Designing an antibody Fv against a Streptomyces ANTAR domain

The target is an ANTAR domain-containing protein from Streptomyces, possibly just one domain of it. The site spans an acidic loop, its flanking helices and a nearby stretch of leucines. Every structure and binding outcome here is computed rather than measured.

Target: MESHPSIDQARGMLMTLGPCTADEAWEILVEVSQHSNTKLRAVAEELIATTEGEPLPTPVRVALGEALRRRRAATG

Starting Fv: VH: QVQLQESGGGLVQPRGSLKLSCAASGFTSSDYALNWVRQAPGKGLEWVARIRKKKRNYATYYADSVRDRFTISRDDSQSMLYLQMNNLKTEDTGIYYCVRANKKGAFDYWGQGTTLTVSS VL: DIQLTQSPSSLAVSAGEKVTMNCKSSQNLSYLPLSPLRLAWYRQKPGQSPKLLIYWASNRESGVPDRFTGSGSGTDFTLTISSVQAEDLAVYYCKQSPSWYTFGGGTKLEIK

Folding the sequences together gives this model.
């Protein structure tokens, strides 16, 4: 499977943000991609852009918030 | 030393068109996202549009109230930001500010604004 | 979208008094994936364009006097002016940037 630098970087961000494992970060990215109707690479690129002050597009932001809330509720 | 100067405002009839310009100086414009923010008479601030920096492929985003009617664009070789406004409505009336966004997610420099009046 | 509600809508105080104004977010800004809280405060003096005062909820922009303090997290944010001066006559706006830039409705501060 071909590695994509932006996807790896976004996974690293999510591992810190959760916190979560690398596998869980991947699952979050896939969930966000599916629920926002946005390609996985594009989701990753949007997350990386936030490090430079960019907001997230609404569909991606909503999907990410839901994914994080679900995981935190499951541990709580 | 950072300066943003808007121009091109005026009086336009409903359904008319107008193009605003903003001249940027004192910074490398291609390194920054640029925005338009407007303020209706006696009202608060409303974000209108954003165009990302060169590194982010100049991607554009719009508020719902202006989507499909306004087009933001830039020319970094001339350090210019533009807003093409079509099918104007009376609710588009206001002062339009050219705004620089920094990497802290804040609008750190604002122009003086240019006034658009849409009146029948 | 994230909505910001500012209160009070206006107030008038004497010079030297302490002022606190509030900005409430419809969603928890700490919960969003952007690392620092991206809530900013802007001052707009009469006839002028807005000026950045506070970024990341509590950091003063360069050149902003020490009397301006931002605080808060989650959904509740405040701007405090410890000793109001005549030149502080303005409308103050909060703004969020984790999602499309949304401004609060503003708080108008008048000086007696």
């Amino acid at each position: 499977m071909e590695s994509h630098p932006s996807i790896d970087q976004a996974r690293g961000m999510l591992m810190t943000l959760g916190p979560c494992t690398a596998d869980e970060a991947w699952e979050i990215l896939v969930e966000v991609s599916q629920h926002s109707n946005t390609k996985l690479r594009a989701v990753a690129e949007e997350l990386i852009a936030t490090t430079e002050g960019e907001p997230l597009p609404t569909p991606v932001r909503v999907a990410l918030g839901e994914a994080l809330r679900r995981r935190r509720a499951a541990t709580g | 030393q950072v300066q943003l100067q808007e121009s091109g405002g005026g009086l336009v009839q409903p359904r008319g068109s107008l193009k605003l310009s903003c001249a940027a100086s004192g910074f490398t414009s291609s390194d920054y996202a640029l925005n338009w923010v407007r303020q209706a008479p006696g009202k608060g601030l409303e974000w209108v549009a954003r165009i990302r920096k060169k590194k982010r492929n100049y991607a554009t985003y719009y508020a719902d109230s202006v989507r499909d009617r306004f087009t933001i664009s830039r020319d970094d070789s001339q350090s210019m930001l533009y807003l093409q406004m079509n099918n104007l409505k009376t609710e588009d009336t206001g002062i339009y500010y050219c705004v620089r966004a920094n990497k802290k997610g804040a609008f750190d420099y604002w122009g003086q604004g240019t006034t658009l009046t849409v009146s029948s | 979208d994230i909505q910001l509600t500012q209160s009070p809508s206006s107030l008038a105080v004497s010079a030297g008094e302490k002022v606190t104004m509030n900005c409430k977010s419809s969603q928890n800004l700490s919960y969003l994936p952007l690392s620092p809280l991206r809530l900013a405060w802007y001052r707009q003096k009469p006839g002028q364009s807005p000026k950045l005062l506070i970024y990341w909820a509590s950091n003063r922009e360069s050149g902003v006097p020490d009397r301006f303090t931002g605080s808060g997290s989650g959904t509740d944010f405040t701007l405090t002016i410890s000793s109001v001066q005549a030149e502080d006559l303005a409308v103050y706006y909060c703004k969020q940037s984790p999602s499309w830039y949304t401004f609060g409705g503003g708080t108008k501060l008048e000086i007696k």

Numbering runs sequentially along each chain. Initially, basic residues of heavy-chain CDR-H2 face target E46, E52 and E54, light-chain CDR-L3 follows target P55 to R61, and CDR-L1 reaches target L17 and G65. Each variant is built on the working design, the best so far.

After heavy-chain R50→L and light-chain S99→K, predicted affinity is much lower. R50 forms a salt bridge with target E54, and S99 hydrogen-bonds to target R61. The variant has no reliable pose, though a lysine beside that arginine is plausibly repelled.

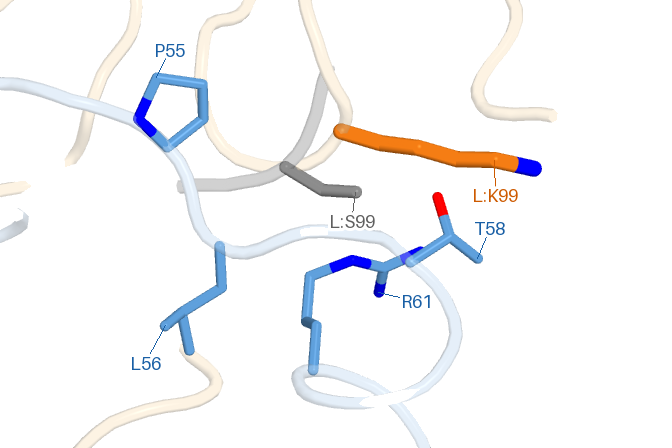
Light-chain S99→K near target T58 and R61, with the old side chain gray, the new one orange and target residues blue. Dashes in these pictures mark polar contacts in a single prediction; the description keeps to bonds found in a majority of the models.

Introduce heavy-chain R52→Y and G105→A and you get a steep decline in predicted binding. R52 bridges target E46 and E54, while G105 only grazes target G53. No dependable pose emerges. I suspect the lost charge, but neither substitution is tested alone.

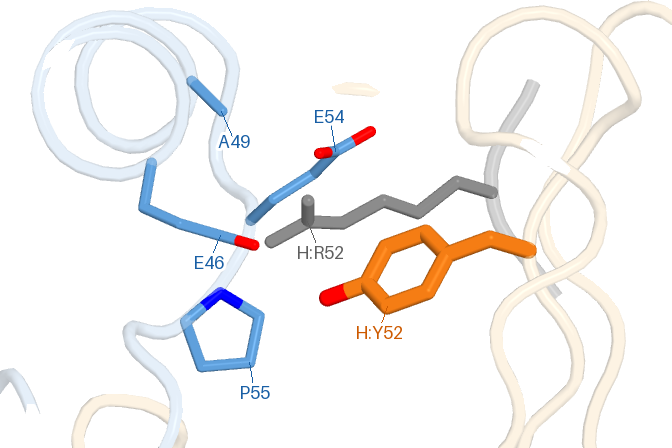
Heavy-chain R52→Y with target E46, E54 and P55.

Next to the working design, the heavy-chain K103→Q, G105→S variant is predicted to bind about equally well. Q103 rests against target E52 but loses the backbone hydrogen bond to target G53, which S105 now engages. The exchange may simply balance out, and neither is kept.

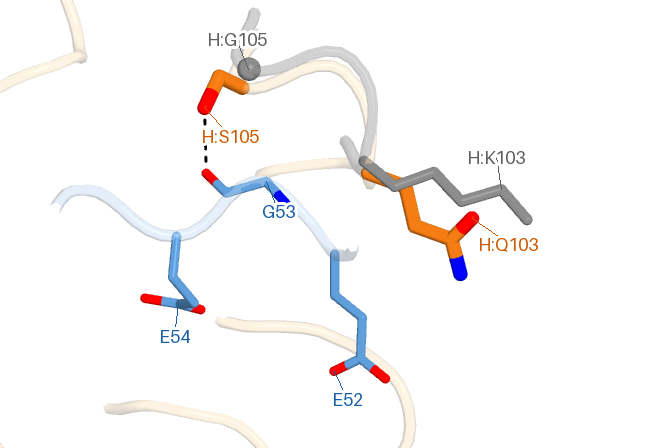
Heavy-chain K103→Q and G105→S beside target E52, G53 and E54.

The thing to know about heavy-chain K103→L with light-chain Y31→N is that it leaves the modelled interaction essentially alone. L103 keeps the backbone bond to target G53 and touches E52, while N31 gives up the tyrosine's contact with target G65. Neither original side chain looks essential, but the working design stands.

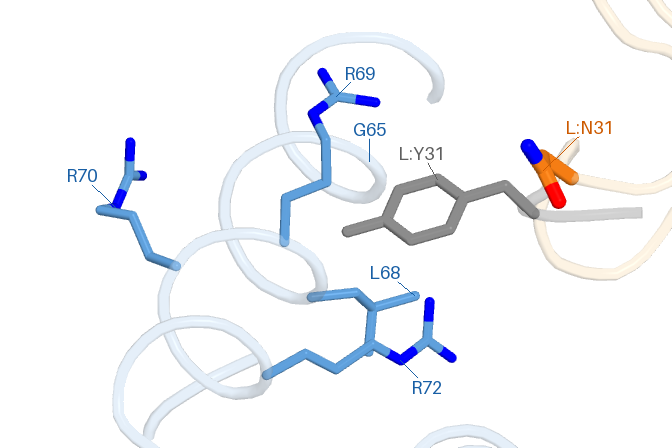
Light-chain Y31→N near target G65 and L68.

Predicted binding by the light-chain P33→K, P98→L variant surpasses that of the working design. K33 touches target L17, as the proline did. L98 retains the backbone bond to target L56 and adds contact with R61, whose aliphatic stem could suit a leucine. Light-chain W100 also gains a backbone bond to target L56. Both substitutions carry forward.

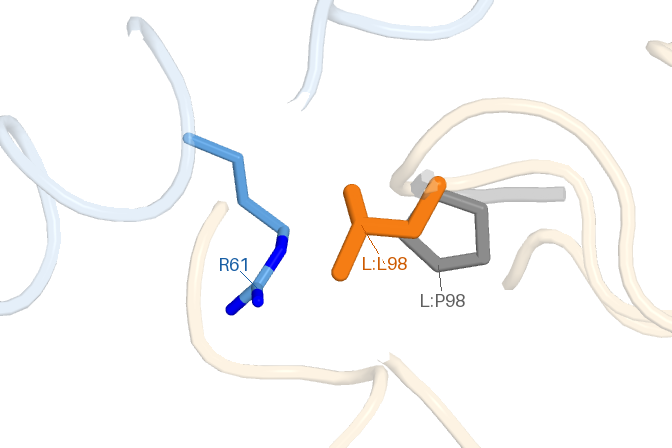
Light-chain P98→L beside target R61.

After light-chain L98→S and Y101→R, computed affinity falls sharply. L98 lies against target R61 and Y101 against target P55. With no trustworthy pose to inspect, I can only infer that replacing these hydrophobic surfaces with polar ones is costly.

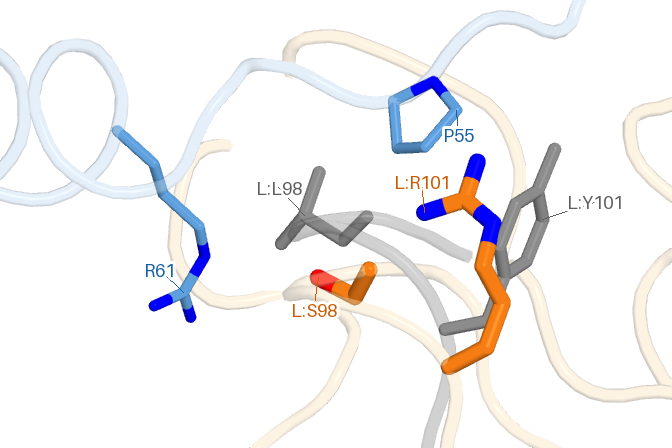
Light-chain L98→S and Y101→R with target P55 and R61.

Introduce light-chain S35→H and W100→F and there is no real shift in predicted binding. Neither residue at 35 holds a steady contact. F100 preserves the backbone bond to target L56 and the contact with P57, and also touches T58, so the indole seems dispensable. Neither is adopted.

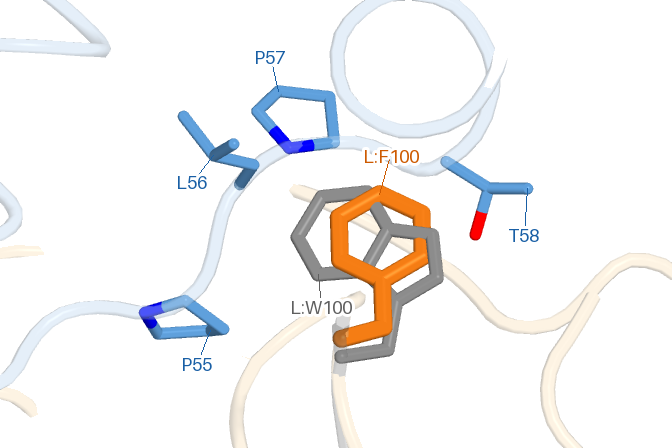
Light-chain W100→F along target P55 to T58.

Against the working design, the light-chain L98→N, S99→N variant is predicted to bind far worse. L98 and S99 both lean on target R61, and the serine hydrogen-bonds to target T58 and R61. The variant cannot be placed with confidence; perhaps the amides match neither leucine's greasiness nor serine's compactness.

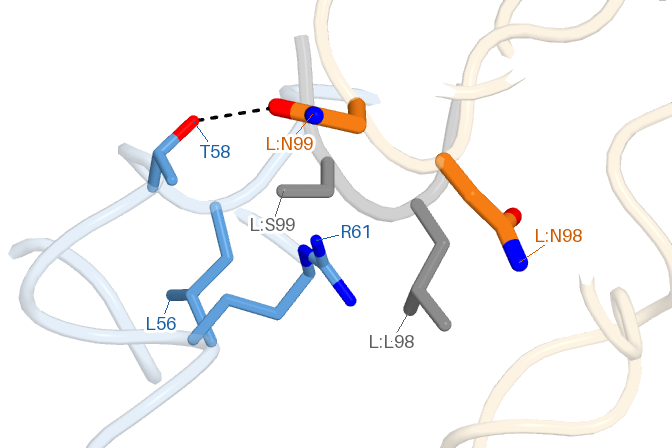
Light-chain L98→N and S99→N near target L56, T58 and R61.

Light-chain L98→Q together with S99→K greatly weakens the modelled interaction. The same contacts with target T58 and R61 are at stake, and again the pose is unresolved. A polar residue at 98, a positive charge at 99, or both could be responsible.

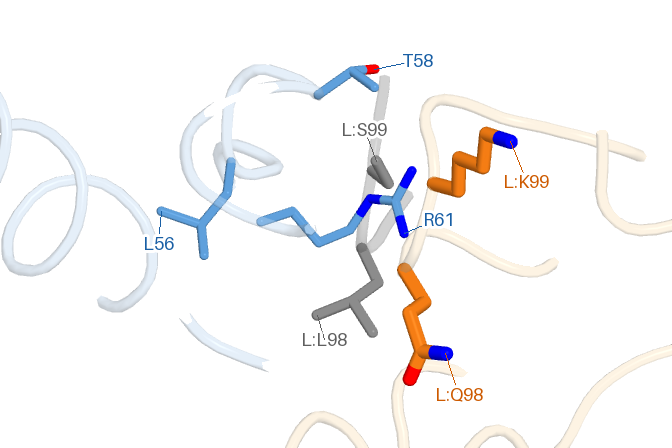
Light-chain L98→Q and S99→K near target L56, T58 and R61.

Predicted binding by the heavy-chain R56→L, light-chain Y31→L variant far exceeds that of the working design. Heavy-chain L56 trades a salt bridge to target E52 for contact with E54, still touching A49, while heavy-chain K103 takes up a bridge to E52. Y31 was only brushing target R61, whereas L31 nestles against target L64 and L68 and makes a backbone hydrogen bond with R72. That hydrophobic fit is a likely contributor, though the credit cannot be divided. Both are kept.

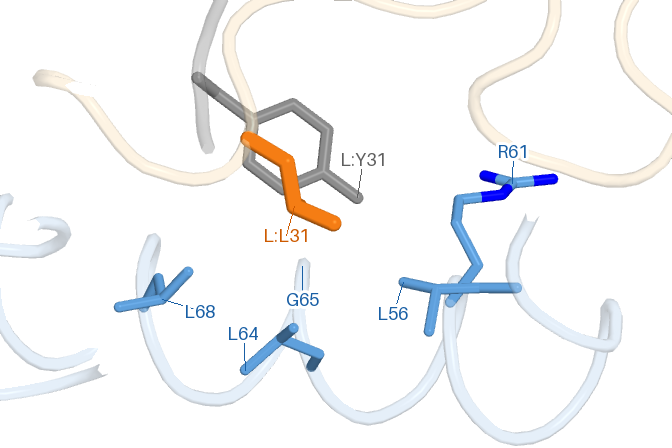
Light-chain Y31→L among target R61, L64, G65 and L68.

After light-chain L32→F and S35→G, predicted affinity is much lower. F32 keeps the leucine's contacts with target L14 and L17 and extends to L64 and L68, while position 35 still only skims L17. Light-chain D1 loses its hydrogen bond to target T58, but the contacts don't explain so large a drop.

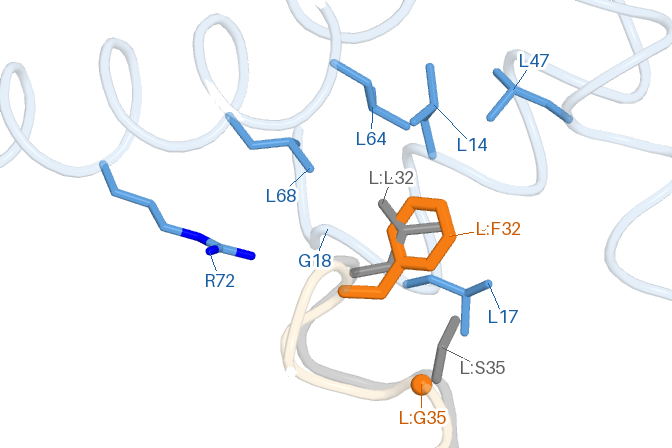
Light-chain L32→F and S35→G with target L14, L17, L64 and L68.

Introduce light-chain L34→R, S35→M and W100→T and you get an improvement in predicted binding. R34 keeps the leucine's contacts with target L17 and P19 and adds a hydrogen bond to the backbone of T16, plausibly suiting a helix end where carbonyls are exposed. M35 remains peripheral. T100 lets go of target P57 but holds the backbone bond to L56, which light-chain S99 now also engages. All three carry forward.

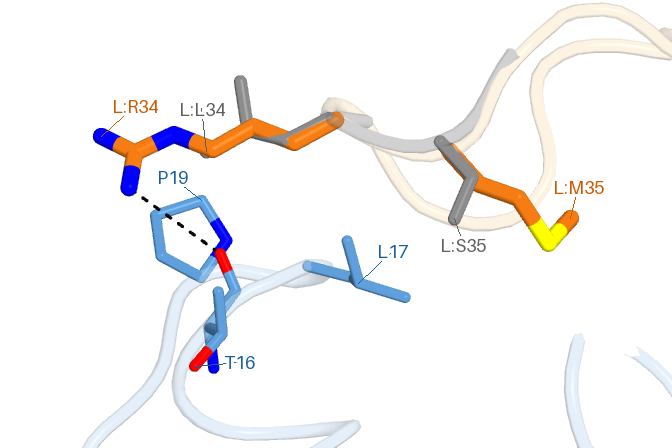
Light-chain L34→R and S35→M beside target T16, L17 and P19.

Next to the working design, the heavy-chain R50→D, light-chain L98→I variant is predicted to bind about as well. I98 reproduces leucine's contacts with target L56 and R61. D50 replaces the salt bridge to target E54 with a nearby like charge, surprisingly without net cost. That bridge may be dispensable, pointing to S99→K in the first variant. Neither is retained.

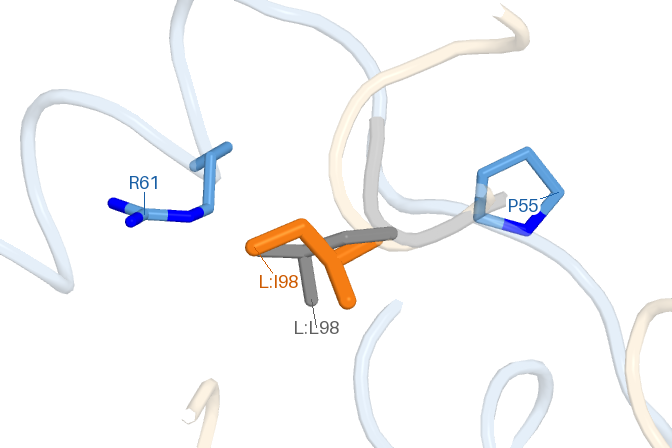
Light-chain L98→I with target P55 and R61.

Heavy-chain L56→F with light-chain L31→K weakens the modelled interaction. F56 still touches target E52 but exchanges E54 for A49. K31 scarcely reaches target G65 and L68, where leucine sat against L64 and L68, suggesting that a charged side chain suits this patch poorly.

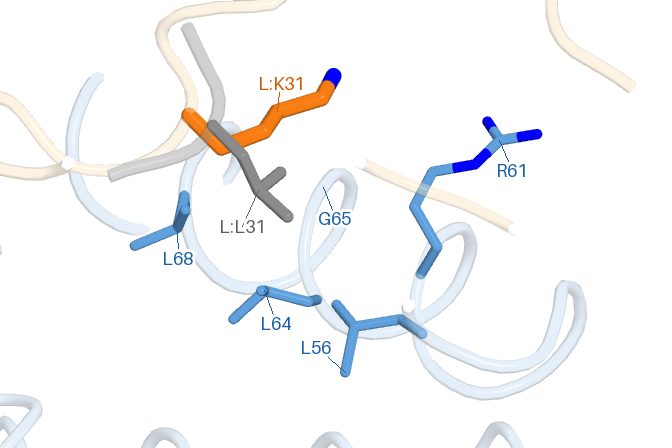
Light-chain L31→K near target L64, G65 and L68.

Predicted binding by the variant with heavy-chain L56→Y and G105→S plus light-chain S99→Y trails the working design badly. Y56 hydrogen-bonds to target E52, while heavy-chain K103 loses its bridge there. S105, tolerated earlier, again bonds to target G53. Y99 still touches target R61 but forfeits the serine's hydrogen bonds to L56, T58 and R61, which I suspect matters most.

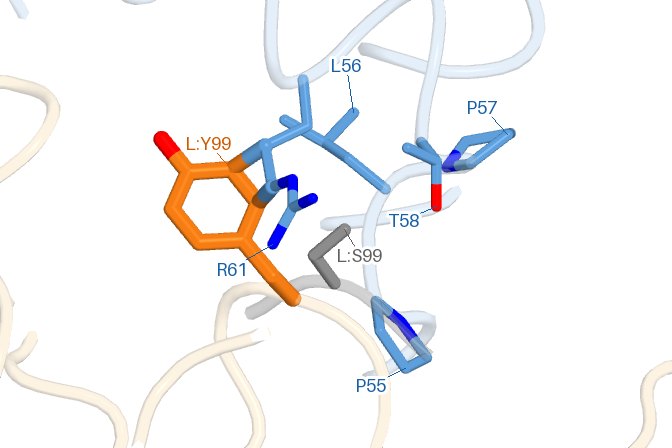
Light-chain S99→Y with target L56, T58 and R61.

The best design overall carries heavy-chain R56→L and light-chain Y31→L, P33→K, L34→R, S35→M, P98→L and W100→T. It is predicted to bind far better than the start, with a confidently modelled interface.

Final Fv: VH: QVQLQESGGGLVQPRGSLKLSCAASGFTSSDYALNWVRQAPGKGLEWVARIRKKKLNYATYYADSVRDRFTISRDDSQSMLYLQMNNLKTEDTGIYYCVRANKKGAFDYWGQGTTLTVSS VL: DIQLTQSPSSLAVSAGEKVTMNCKSSQNLSLLKRMPLRLAWYRQKPGQSPKLLIYWASNRESGVPDRFTGSGSGTDFTLTISSVQAEDLAVYYCKQSLSTYTFGGGTKLEIK

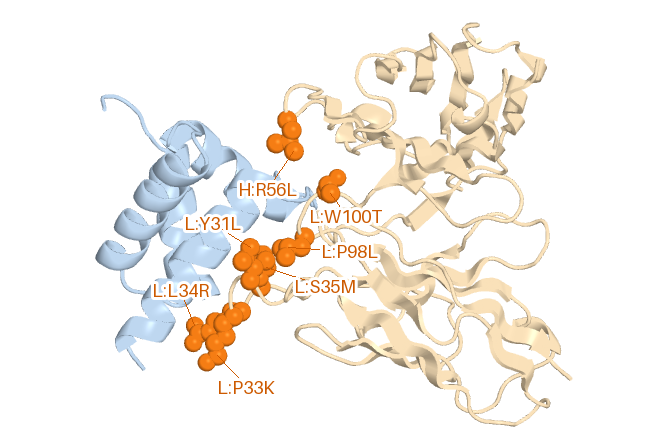
The final complex, target pale blue and binder pale orange, with side chains that differ from the start as orange spheres.

For this target, the predictions favor basic residues at heavy-chain 52, 53 and 55, facing target E46, E52 and E54, with leucine at heavy-chain 56. Heavy-chain 50 and 103 appear more forgiving. On the light chain they favor leucines at 31 and 32 against the target's leucine patch, lysine and arginine at 33 and 34 near target T16 to P19, leucine or isoleucine at 98, serine at 99 and tyrosine at 101. Light-chain 100 seems to contribute mainly its backbone.

Since substitutions always came in groups, the warnings are inferences: avoid polar residues at light-chain 98, anything larger than serine at 99, lysine at 31 and phenylalanine at 32, as well as aromatics at heavy-chain 52 and 56.